The target is a bacterial toxin.

Target sequence: MKPFHWNPTKNQQLITQRGLSFDEIVQAIAQGQLLDVIEHPNTEQYSHQKIFIVKIKDYVYLVPFVENESEIFLKTIIPSRKMKKKYLGG

Starting nanobody, numbered sequentially along its chain: EVQLVESGGGLVQPGGSLRLSCAASGSIFRILRMAWYRQAPGKGRELVAGILGTGRTRYADSVKGRFTISRDNAKNTLYLQMNSLRPEDTAVYYCAFLIVEGSSTYISLYWGQGTLVTVSS

Modelled complex:
């Protein structure tokens, strides 16, 4: 059973706007490119959200998600120069 | 198919220690993430500690410095060493593995059945 889910409309927006889909995120994770899992920085407002730090090619993406016993729901995909520097070096 | 079995829970006094184990059996191609979660009565499930397949570890602020997550790669076993236990650590502890099964790219999330930790004076 696939644990990863997302809003299909959001996925299409990401494809259109950034050329990157949640399917590609899942593929990268399966291939061992999950660099870290961190808490959302605003834990008071977003205490149930965590963030996958994912490498695709030579760049790094933040993928906020919520998780329960049955699924991991991906919210969006955010490219991050800061996290690229932190995890891959400058 | 993968099965996870937790052990090591029990009753302990405040300040005490317990070591939880979670043994995985089945066909695992790649371990992406292993984690301990806990759920106190009337509360939601919360992450306690996680370890990625690469070895990187993360801890909830409430347990940092007291709990240590570790793994034994040869046995596919996850551990949680819990020291300086407090009454607020009382919960059912669950392990969760995010893995790639067999030789495919199929990702699965598995949960154990839980082991109860009670910390009471």
């Amino acid at each position: 059973m696939k644990p990863f889910h997302w809003n299909p409309t959001k996925n299409q927006q990401l494809i259109t706007q950034r050329g990157l889909s949640f399917d590609e995120i899942v593929q990268a994770i399966a291939q061992g490119q999950l660099l870290d899992v961190i808490e959302h920085p605003n834990t008071e407002q977003y205490s149930h959200q965590k963030i996958f730090i994912v490498k695709i090619k030579d760049y790094v993406y933040l993928v906020p998600f919520v998780e329960n016993e049955s699924e991991i729901f991906l919210k969006t995909i955010i490219p991050s120069r800061k996290m690229k520097k932190k995890y891959l070096g400058g | 198919e993968v099965q996870l079995v937790e052990s090591g829970g029990g009753l302990v006094q405040p300040g005490g220690s317990l070591r939880l184990s979670c043994a995985a059996s089945g066909s695992i191609f790649r371990i992406l993430r292993m984690a301990w979660y806990r759920q106190a009565p009337g509360k939601g499930r919360e992450l306690v500690a996680g370890i990625l397949g690469t070895g990187r570890t993360r801890y909830a602020d409430s347990v940092k410095g007291r709990f240590t997550i570790s793994r034994d790669n040869a046995k596919n076993t996850l551990y949680l060493q819990m020291n300086s236990l407090r009454p607020e650590d009382t919960a059912v502890y669950y392990c969760a593995f995010l893995i790639v099964e067999g030789s495919s790219t199929y990702i699965s999330l598995y949960w154990g059945q839980g082991t109860l930790v009670t910390v009471s004076s």

All structures and binding effects here are computed predictions rather than measurements.

Problem: How does R30S+R33H+Y106F affect the binder's predicted recognition of the target?

Solution: Recognition suffers badly, and the model cannot place the variant with confidence. The binder's Arg30, in CDR1, hydrogen-bonds to the backbone of target Ala30, a reach that serine probably cannot match. Its Arg33 and Tyr106 only graze the toxin, so Arg30 is the natural suspect, though the swaps are not tested separately. We keep the starting design.

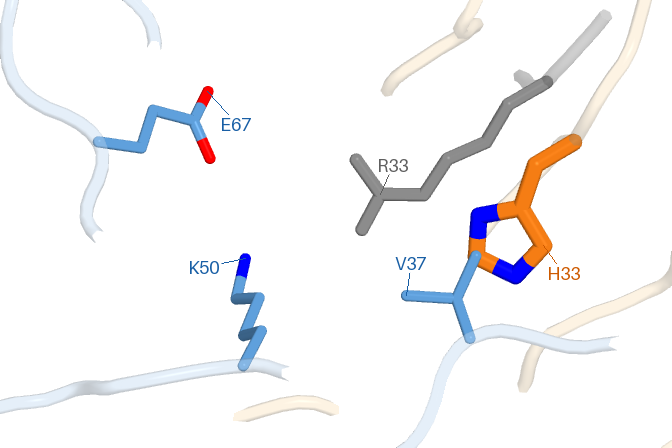
R33H near target Val37, Lys50 and Glu67, with the old side chain gray, the new one orange and the target's residues blue. The close-ups each come from a single predicted structure, whose polar contacts are dashed; a bond that most other predictions lack is treated as absent in the text.

Problem: Does L32I+L98K+I107D make the modelled association less stable?

Solution: Yes, it becomes less stable, with no reliable pose. The binder's Leu32 rests against target Ile29 and Ala30, its Ile107 against Phe4 and Ala30, and its Leu98 lies at the edge of Phe4. Bringing lysine and aspartate to this greasy surface likely costs them water without offering a charged partner. The starting design stays.

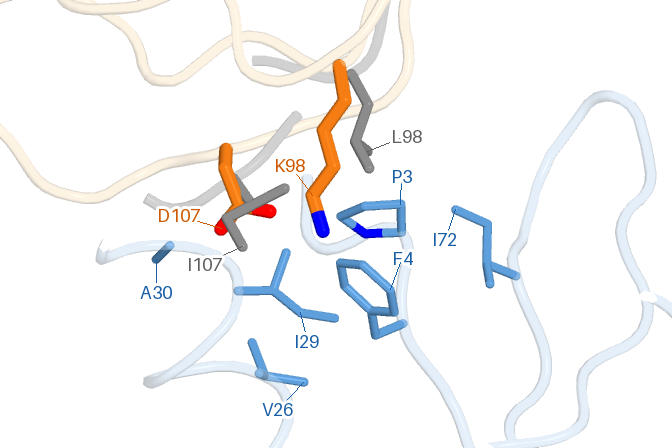
I107D and L98K laid onto the earlier pose, near target Phe4, Ile29, Ala30 and Ile72.

Problem: What happens to predicted binding if we go with L52V+Y106E?

Solution: It improves. In the binder's CDR2, Val52 sits against target Leu34 and Asp36, just as leucine did. In CDR3, Tyr106 only brushed target Met1, and glutamate there makes no lasting contact. The contacts don't explain the gain, but this becomes the best design so far.

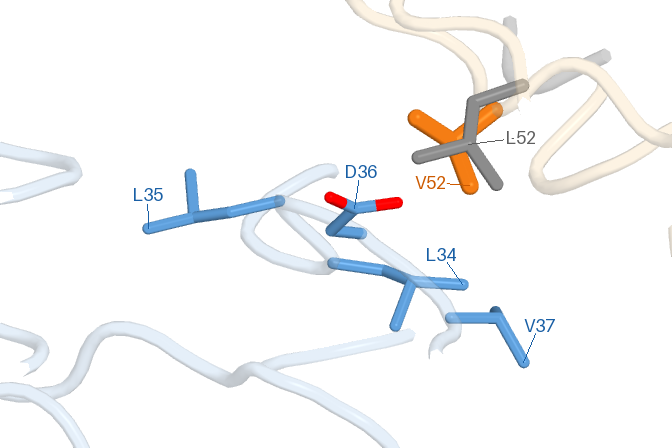
L52V beside target Leu34, Leu35, Asp36 and Val37.

Problem: Say we engineer R33Y+L109Q into the binder. Is the forecast a gain, a loss or no real change?

Solution: A loss. Binder Tyr33 leans on target Val37 as arginine did. Binder Gln109 gives up leucine's contact with target Pro3, meeting Ile72 and making a backbone-to-backbone hydrogen bond with Lys2 instead, while the binder's Leu98 picks up target Phe52. Perhaps these additions don't repay the loss at Pro3. Neither swap is kept.

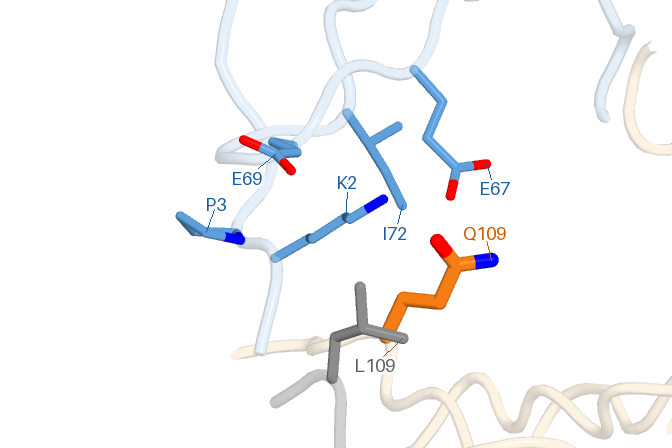
L109Q among target Lys2, Pro3, Glu67, Glu69 and Ile72.

Problem: Would trading the best design so far for its R30H+L98R variant improve our predicted hit?

Solution: No, it is a major setback, with no trustworthy placement. Histidine may be too short to keep binder Arg30's bond to the target's Ala30 backbone. The binder's Leu98 now lies against target Phe4, and arginine puts a charge into that nonpolar contact. Either could be responsible, and both are dropped.

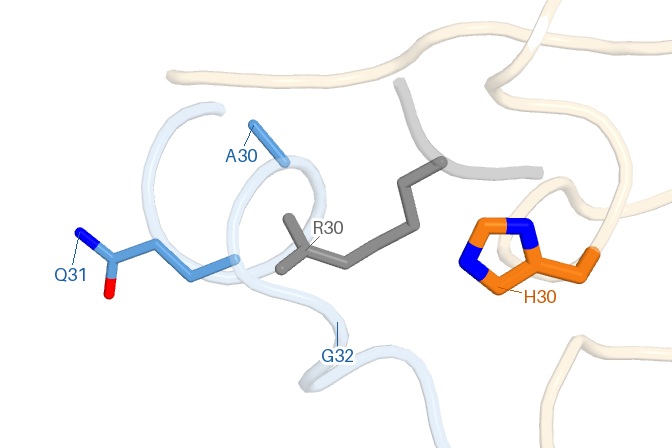
R30H laid onto the earlier pose, beside target Ala30, Gln31 and Gly32.

Problem: What does V52I+L98S do to recognition in the model?

Solution: Recognition falls sharply, and no convincing complex emerges. Isoleucine adds just one carbon to binder Val52, against target Leu34 and Asp36. Serine is the more drastic change, removing most of the side chain with which binder Leu98 covers target Phe4. That seems the likelier cause, although crowding at 52 is possible. We discard the pair.

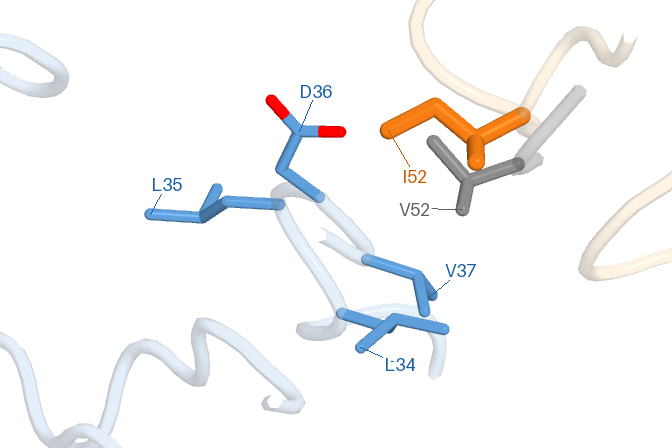
V52I next to target Leu34, Leu35, Asp36 and Val37.

Problem: Is the association expected to be less stable with R30S+L32G+S108D?

Solution: Yes, much less, and the pose is uncertain. The binder loses the Arg30 side chain that reaches toward target Ala30 and the Leu32 side chain that covers Ile29 and Ala30, probably loosening CDR1's hold on that helix. Binder Ser108 only skims target Met1 and Pro3, so the aspartate's role is unclear. Nothing carries forward.

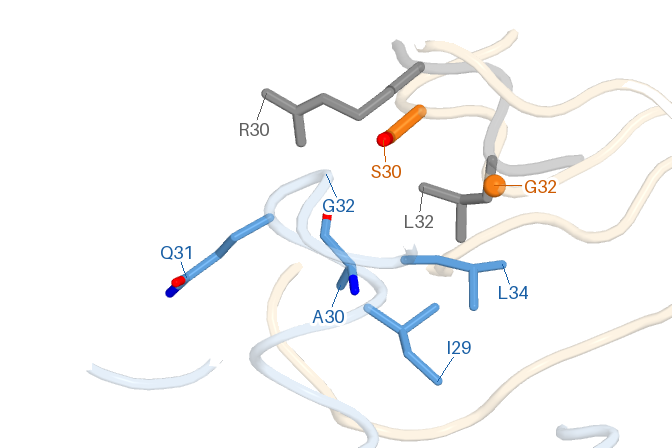
L32G and R30S laid onto the earlier pose, near target Ile29, Ala30, Gln31 and Gly32.

Problem: Where does predicted binding go with R33L+I107V+L109R?

Solution: It improves. Binder Leu33 keeps the contact with target Val37, and binder Val107 keeps those with Phe4 and Ala30. The striking change is binder Arg109, which retains leucine's contact with target Pro3, adds Ile72, forms a salt bridge with Glu67 and hydrogen-bonds to the backbones of Asn68 and Glu69. A long stem with a positive tip suits this partly greasy, partly acidic site and plausibly drives the gain, even as binder Arg58 loses a hydrogen bond to target Tyr87. All three swaps are kept.

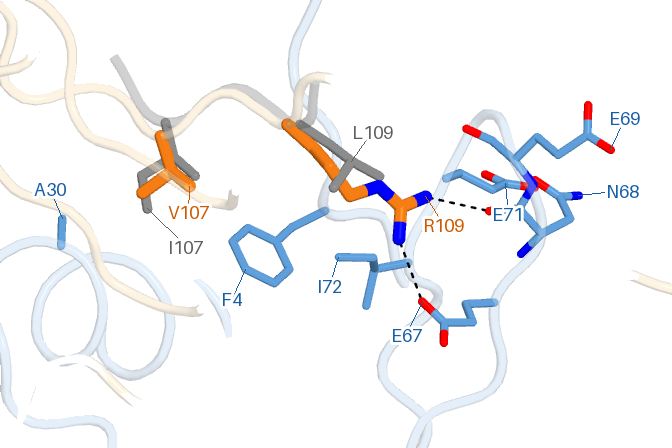
L109R and I107V with target Phe4, Ala30, Glu67, Asn68, Glu69 and Ile72.

Problem: Suppose we build in R56L+R58I. Do we expect a gain, a loss or no real change?

Solution: A large loss, with no dependable pose. The binder's Arg56 forms a salt bridge with target Asp36 and lies against Tyr87, while its Arg58 hovers near Asp36, Val37 and Ile38. Hydrocarbon replacements probably leave the target's aspartate without a countercharge. Both arginines stay.

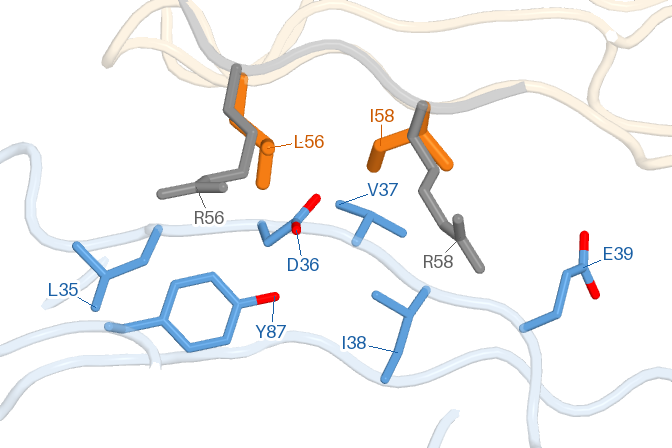
R56L and R58I laid onto the earlier pose, near target Asp36, Val37, Ile38 and Tyr87.

Problem: Would moving to R30G+L32Q+S108G improve our hit in the model?

Solution: No, it is a severe setback, and the binder finds no clear position. Glycine erases the side chain of binder Arg30, which bonds to target Ala30 and rests on Gln31. Glutamine at binder 32 brings a polar amide to target Ile29 and Ala30. Binder Ser108 has little contact to lose, but the new glycines may also make the loops floppier. We pass on all three.

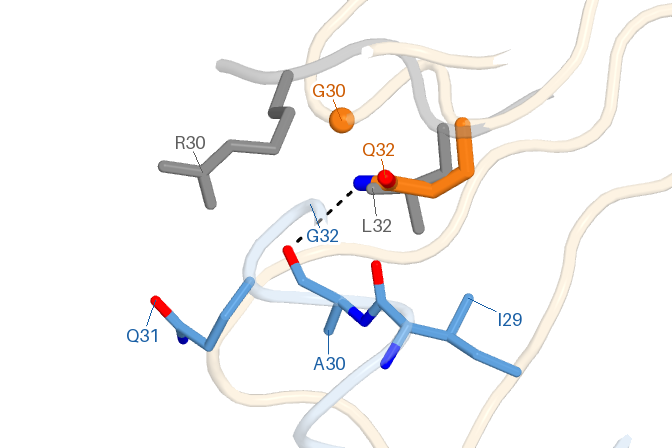
L32Q and R30G by target Ile29, Ala30, Gln31 and Gly32.

Problem: How is recognition predicted to respond to L32N+E101D+R109Q?

Solution: It suffers greatly, leaving no credible pose. Glutamine cannot reproduce binder Arg109's salt bridge to target Glu67, and asparagine is a polar substitute for binder Leu32 against target Ile29 and Ala30. The binder's Glu101 has no persistent contact, so the other two swaps look more suspect. The best design so far stands.

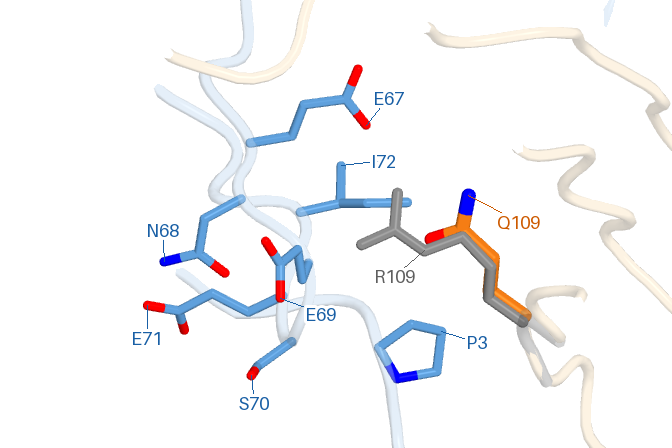
R109Q laid onto the earlier pose, among target Pro3, Glu67, Asn68, Glu69 and Ile72.

Problem: Does R56V+L98M destabilize the computed complex?

Solution: Yes, strongly, and its arrangement becomes uncertain. Valine has neither the charge binder Arg56 offers target Asp36 nor the length it lays along Tyr87. Methionine keeps binder position 98 nonpolar next to target Phe4, so it looks the milder change, though its different shape may matter too. Neither is adopted.

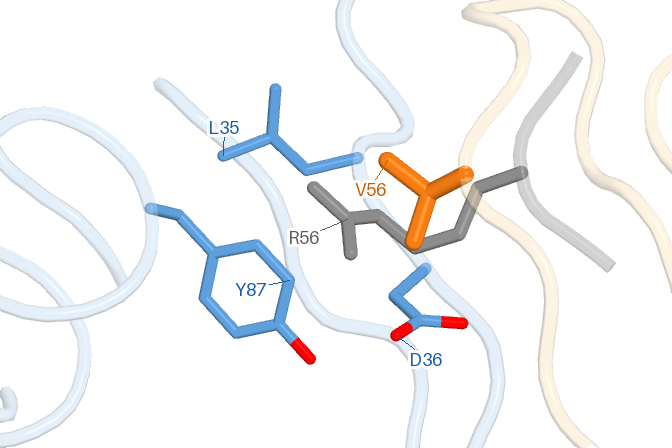
R56V near target Leu35, Asp36 and Tyr87.

Problem: What becomes of predicted binding with L32R+V100L+R109F?

Solution: It gets far weaker, with no settled pose. Phenylalanine at binder 109 could cover nonpolar surface, but it cannot pair with target Glu67 or donate arginine's hydrogen bonds. Binder Arg32 and Leu100 also add bulk, and in one case charge, where leucine and valine already meet target Ala30. The set is rejected.

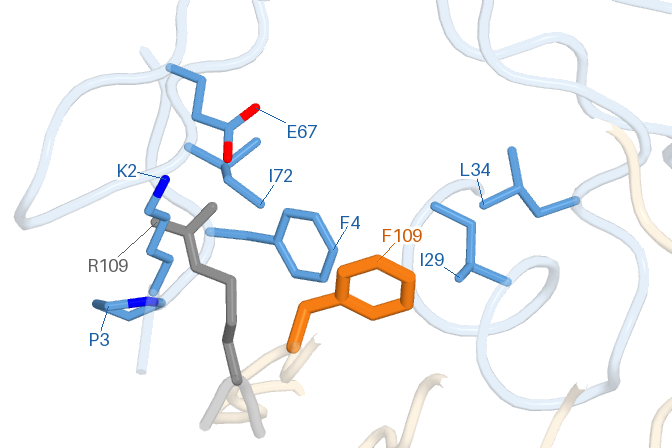
R109F among target Lys2, Pro3, Phe4, Glu67 and Ile72.

Problem: Say we introduce T54N+R58K. Does the model give a gain, a loss or no real change?

Solution: A large loss. Locally it looks harmless: binder Asn54 grazes target Leu35 much as threonine did, and binder Lys58 forms a salt bridge with target Asp36, which arginine was only brushing. But the whole pose shifts, and binder Arg109 loses its bond to the target's Glu69 backbone. A new contact may be worth little if the rest of the interface moves. We keep neither swap.

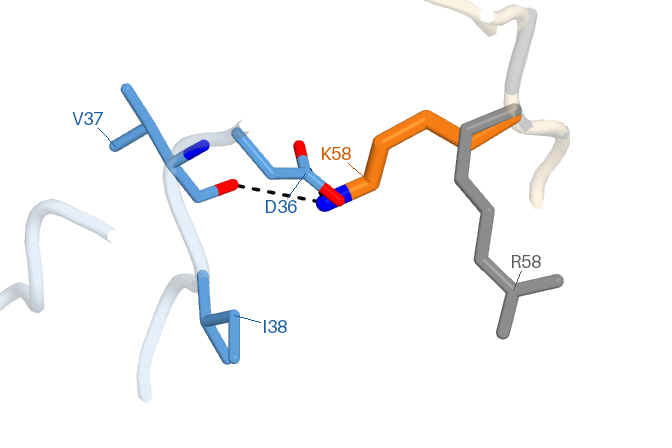
R58K near target Asp36, Val37 and Ile38, with the old binder laid onto the new pose.

Problem: Would replacing the best design so far with L32E+T54D improve our expected hit?

Solution: No, it is a big setback, and the model cannot settle on a placement. Glutamate replaces binder Leu32 against the nonpolar target Ile29 and Ala30. Aspartate replaces binder Thr54 at the fringe of target Leu34 and Leu35, not far from Asp36. Neither acid has an obvious positive partner, and both are left behind.

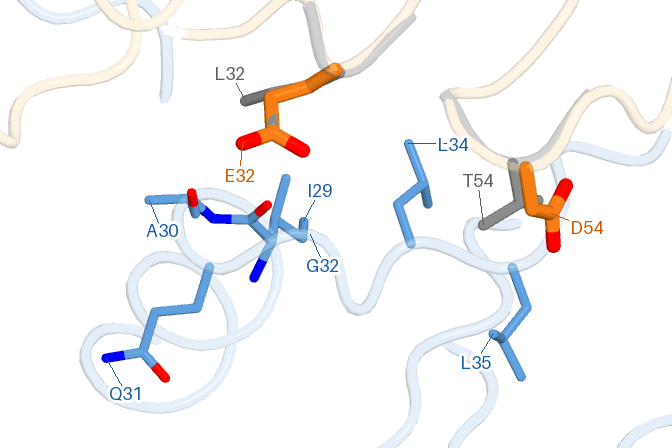
L32E and T54D laid onto the earlier pose, near target Ile29, Ala30, Leu34 and Leu35.

Problem: What is the effect of L32P+T54N on predicted recognition?

Solution: Recognition improves. Binder Pro32 keeps leucine's contact with target Ile29 but lets go of Ala30, and binder Asn54 hydrogen-bonds to the target's Leu35 backbone, where threonine hardly touched. Elsewhere, the binder's Arg56 also bonds to that backbone, its Arg30 meets target Gly32 and its Val107 reaches target Ile29.

Proline is nonpolar and rigid, so it may hold CDR1 in a helpful shape. Since T54N also appeared in the losing step with R58K, its value seems to depend on its company. Both swaps carry forward.

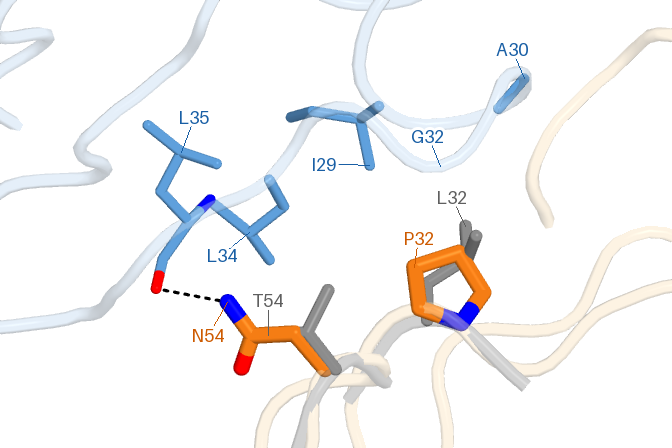
L32P and T54N beside target Ile29, Ala30, Gly32, Leu34 and Leu35.

Problem: Does R30Y+R56D+L98I make the predicted association less stable?

Solution: Yes, far less, with no reliable pose. Aspartate at binder 56 puts a negative charge beside target Asp36, where repulsion is likely. Tyrosine may not fit where binder Arg30 follows target Ala30, Gln31 and Gly32, and isoleucine reshapes binder Leu98's contact with target Phe4. The blame can't be divided, and none is retained.

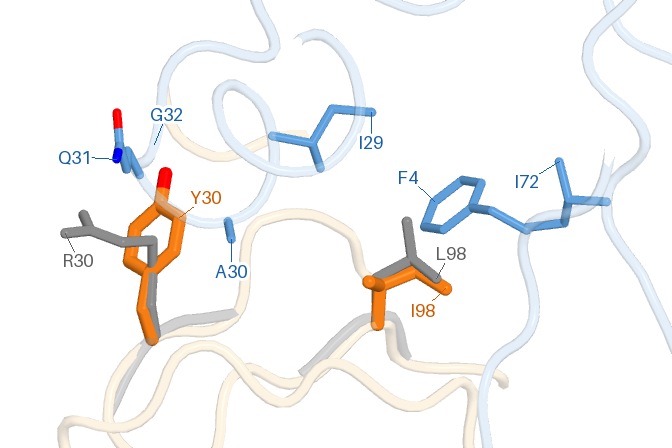
R30Y and L98I laid onto the earlier pose, near target Phe4, Ala30, Gln31 and Gly32.

Problem: What happens to modelled binding if we choose S108G+R109Q?

Solution: It weakens greatly, and the pose is lost to uncertainty. Binder Ser108 scarcely meets target Met1 and Pro3, whereas binder Arg109 ties together target Glu67, Asn68 and Glu69. Losing that charged network is the simplest explanation, though glycine may also loosen CDR3. The best design so far is unchanged.

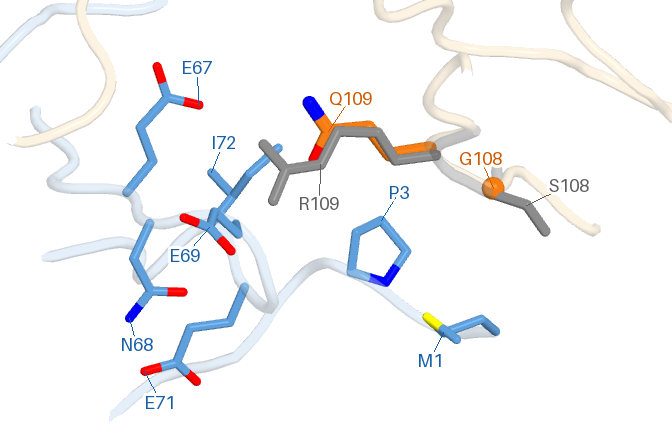
R109Q and S108G laid onto the earlier pose, near target Pro3, Glu67, Asn68 and Glu69.

Problem: Say we put L33Y+V107L+S108N into the binder. Is the prediction a gain, a loss or no real change?

Solution: A gain. Binder Tyr33 adds target Leu34 to the existing Val37 contact, and binder Leu107 reaches target Val26 while keeping Phe4, Ile29 and Ala30. Binder Asn108 stays peripheral, and Arg109 gains a bond to the target's Glu71 backbone. Fuller coverage of nonpolar surface probably helps. Tyr33 earlier lost alongside Gln109, so it may need the right partners or may not have been at fault. All three swaps are kept.

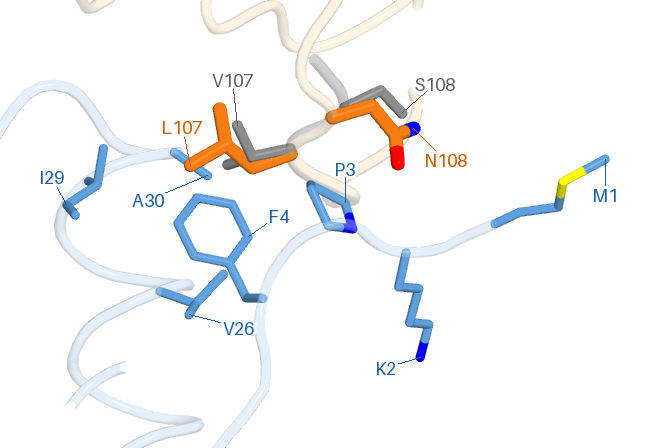
V107L and S108N by target Met1, Pro3, Phe4, Val26, Ile29 and Ala30.

That last variant is the best overall, with a confidently modelled interface and far better predicted binding than the start.

Final design: EVQLVESGGGLVQPGGSLRLSCAASGSIFRIPYMAWYRQAPGKGRELVAGIVGNGRTRYADSVKGRFTISRDNAKNTLYLQMNSLRPEDTAVYYCAFLIVEGSSTELNRYWGQGTLVTVSS

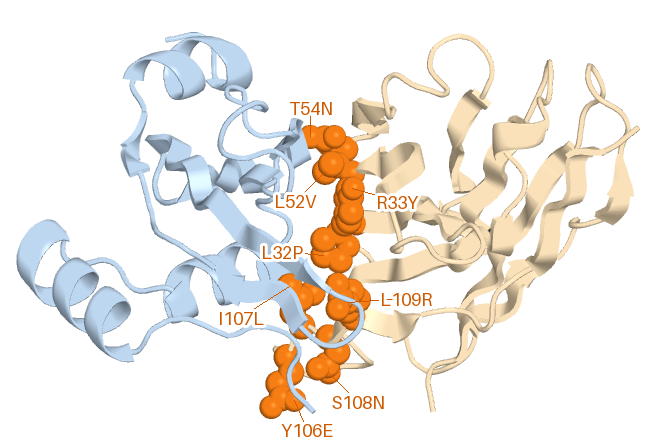
The whole final complex, with the target pale blue, the binder pale orange and side chains that differ from the start as orange spheres.

The predictions favor a binder that covers the toxin's nonpolar patch at Phe4, Val26, Ile29 and Ala30 with nonpolar side chains, here Pro32, Leu98, Val100 and Leu107. Shape seems to matter too, since even variants with isoleucine at 32, or isoleucine or methionine at 98, lose out. Along the target's Leu34 to Val37 stretch, the favored binder residues are an aromatic Tyr33, a compact Val52 and an Asn54 that bonds to the backbone.

Around that core, the predictions favor arginines that meet acids and exposed backbone. The binder's Arg109 serves target Glu67 and the backbone of Asn68, Glu69 and Glu71, its Arg56 and Arg58 pair with target Asp36, and its Arg30 bonds to target Ala30. The framework contributes as well, though no step varies it: binder Tyr37 meets target Glu67, Arg45 and Trp111 meet Glu69, and Leu47 rests on Lys50.

The predictions disfavor charged or polar side chains at binder 32, 98 and 107, acids near target Asp36, and replacing the arginines at 30, 56, 58 and 109, even with lysine at 58. Because every step combines swaps, these are patterns across variants rather than isolated effects.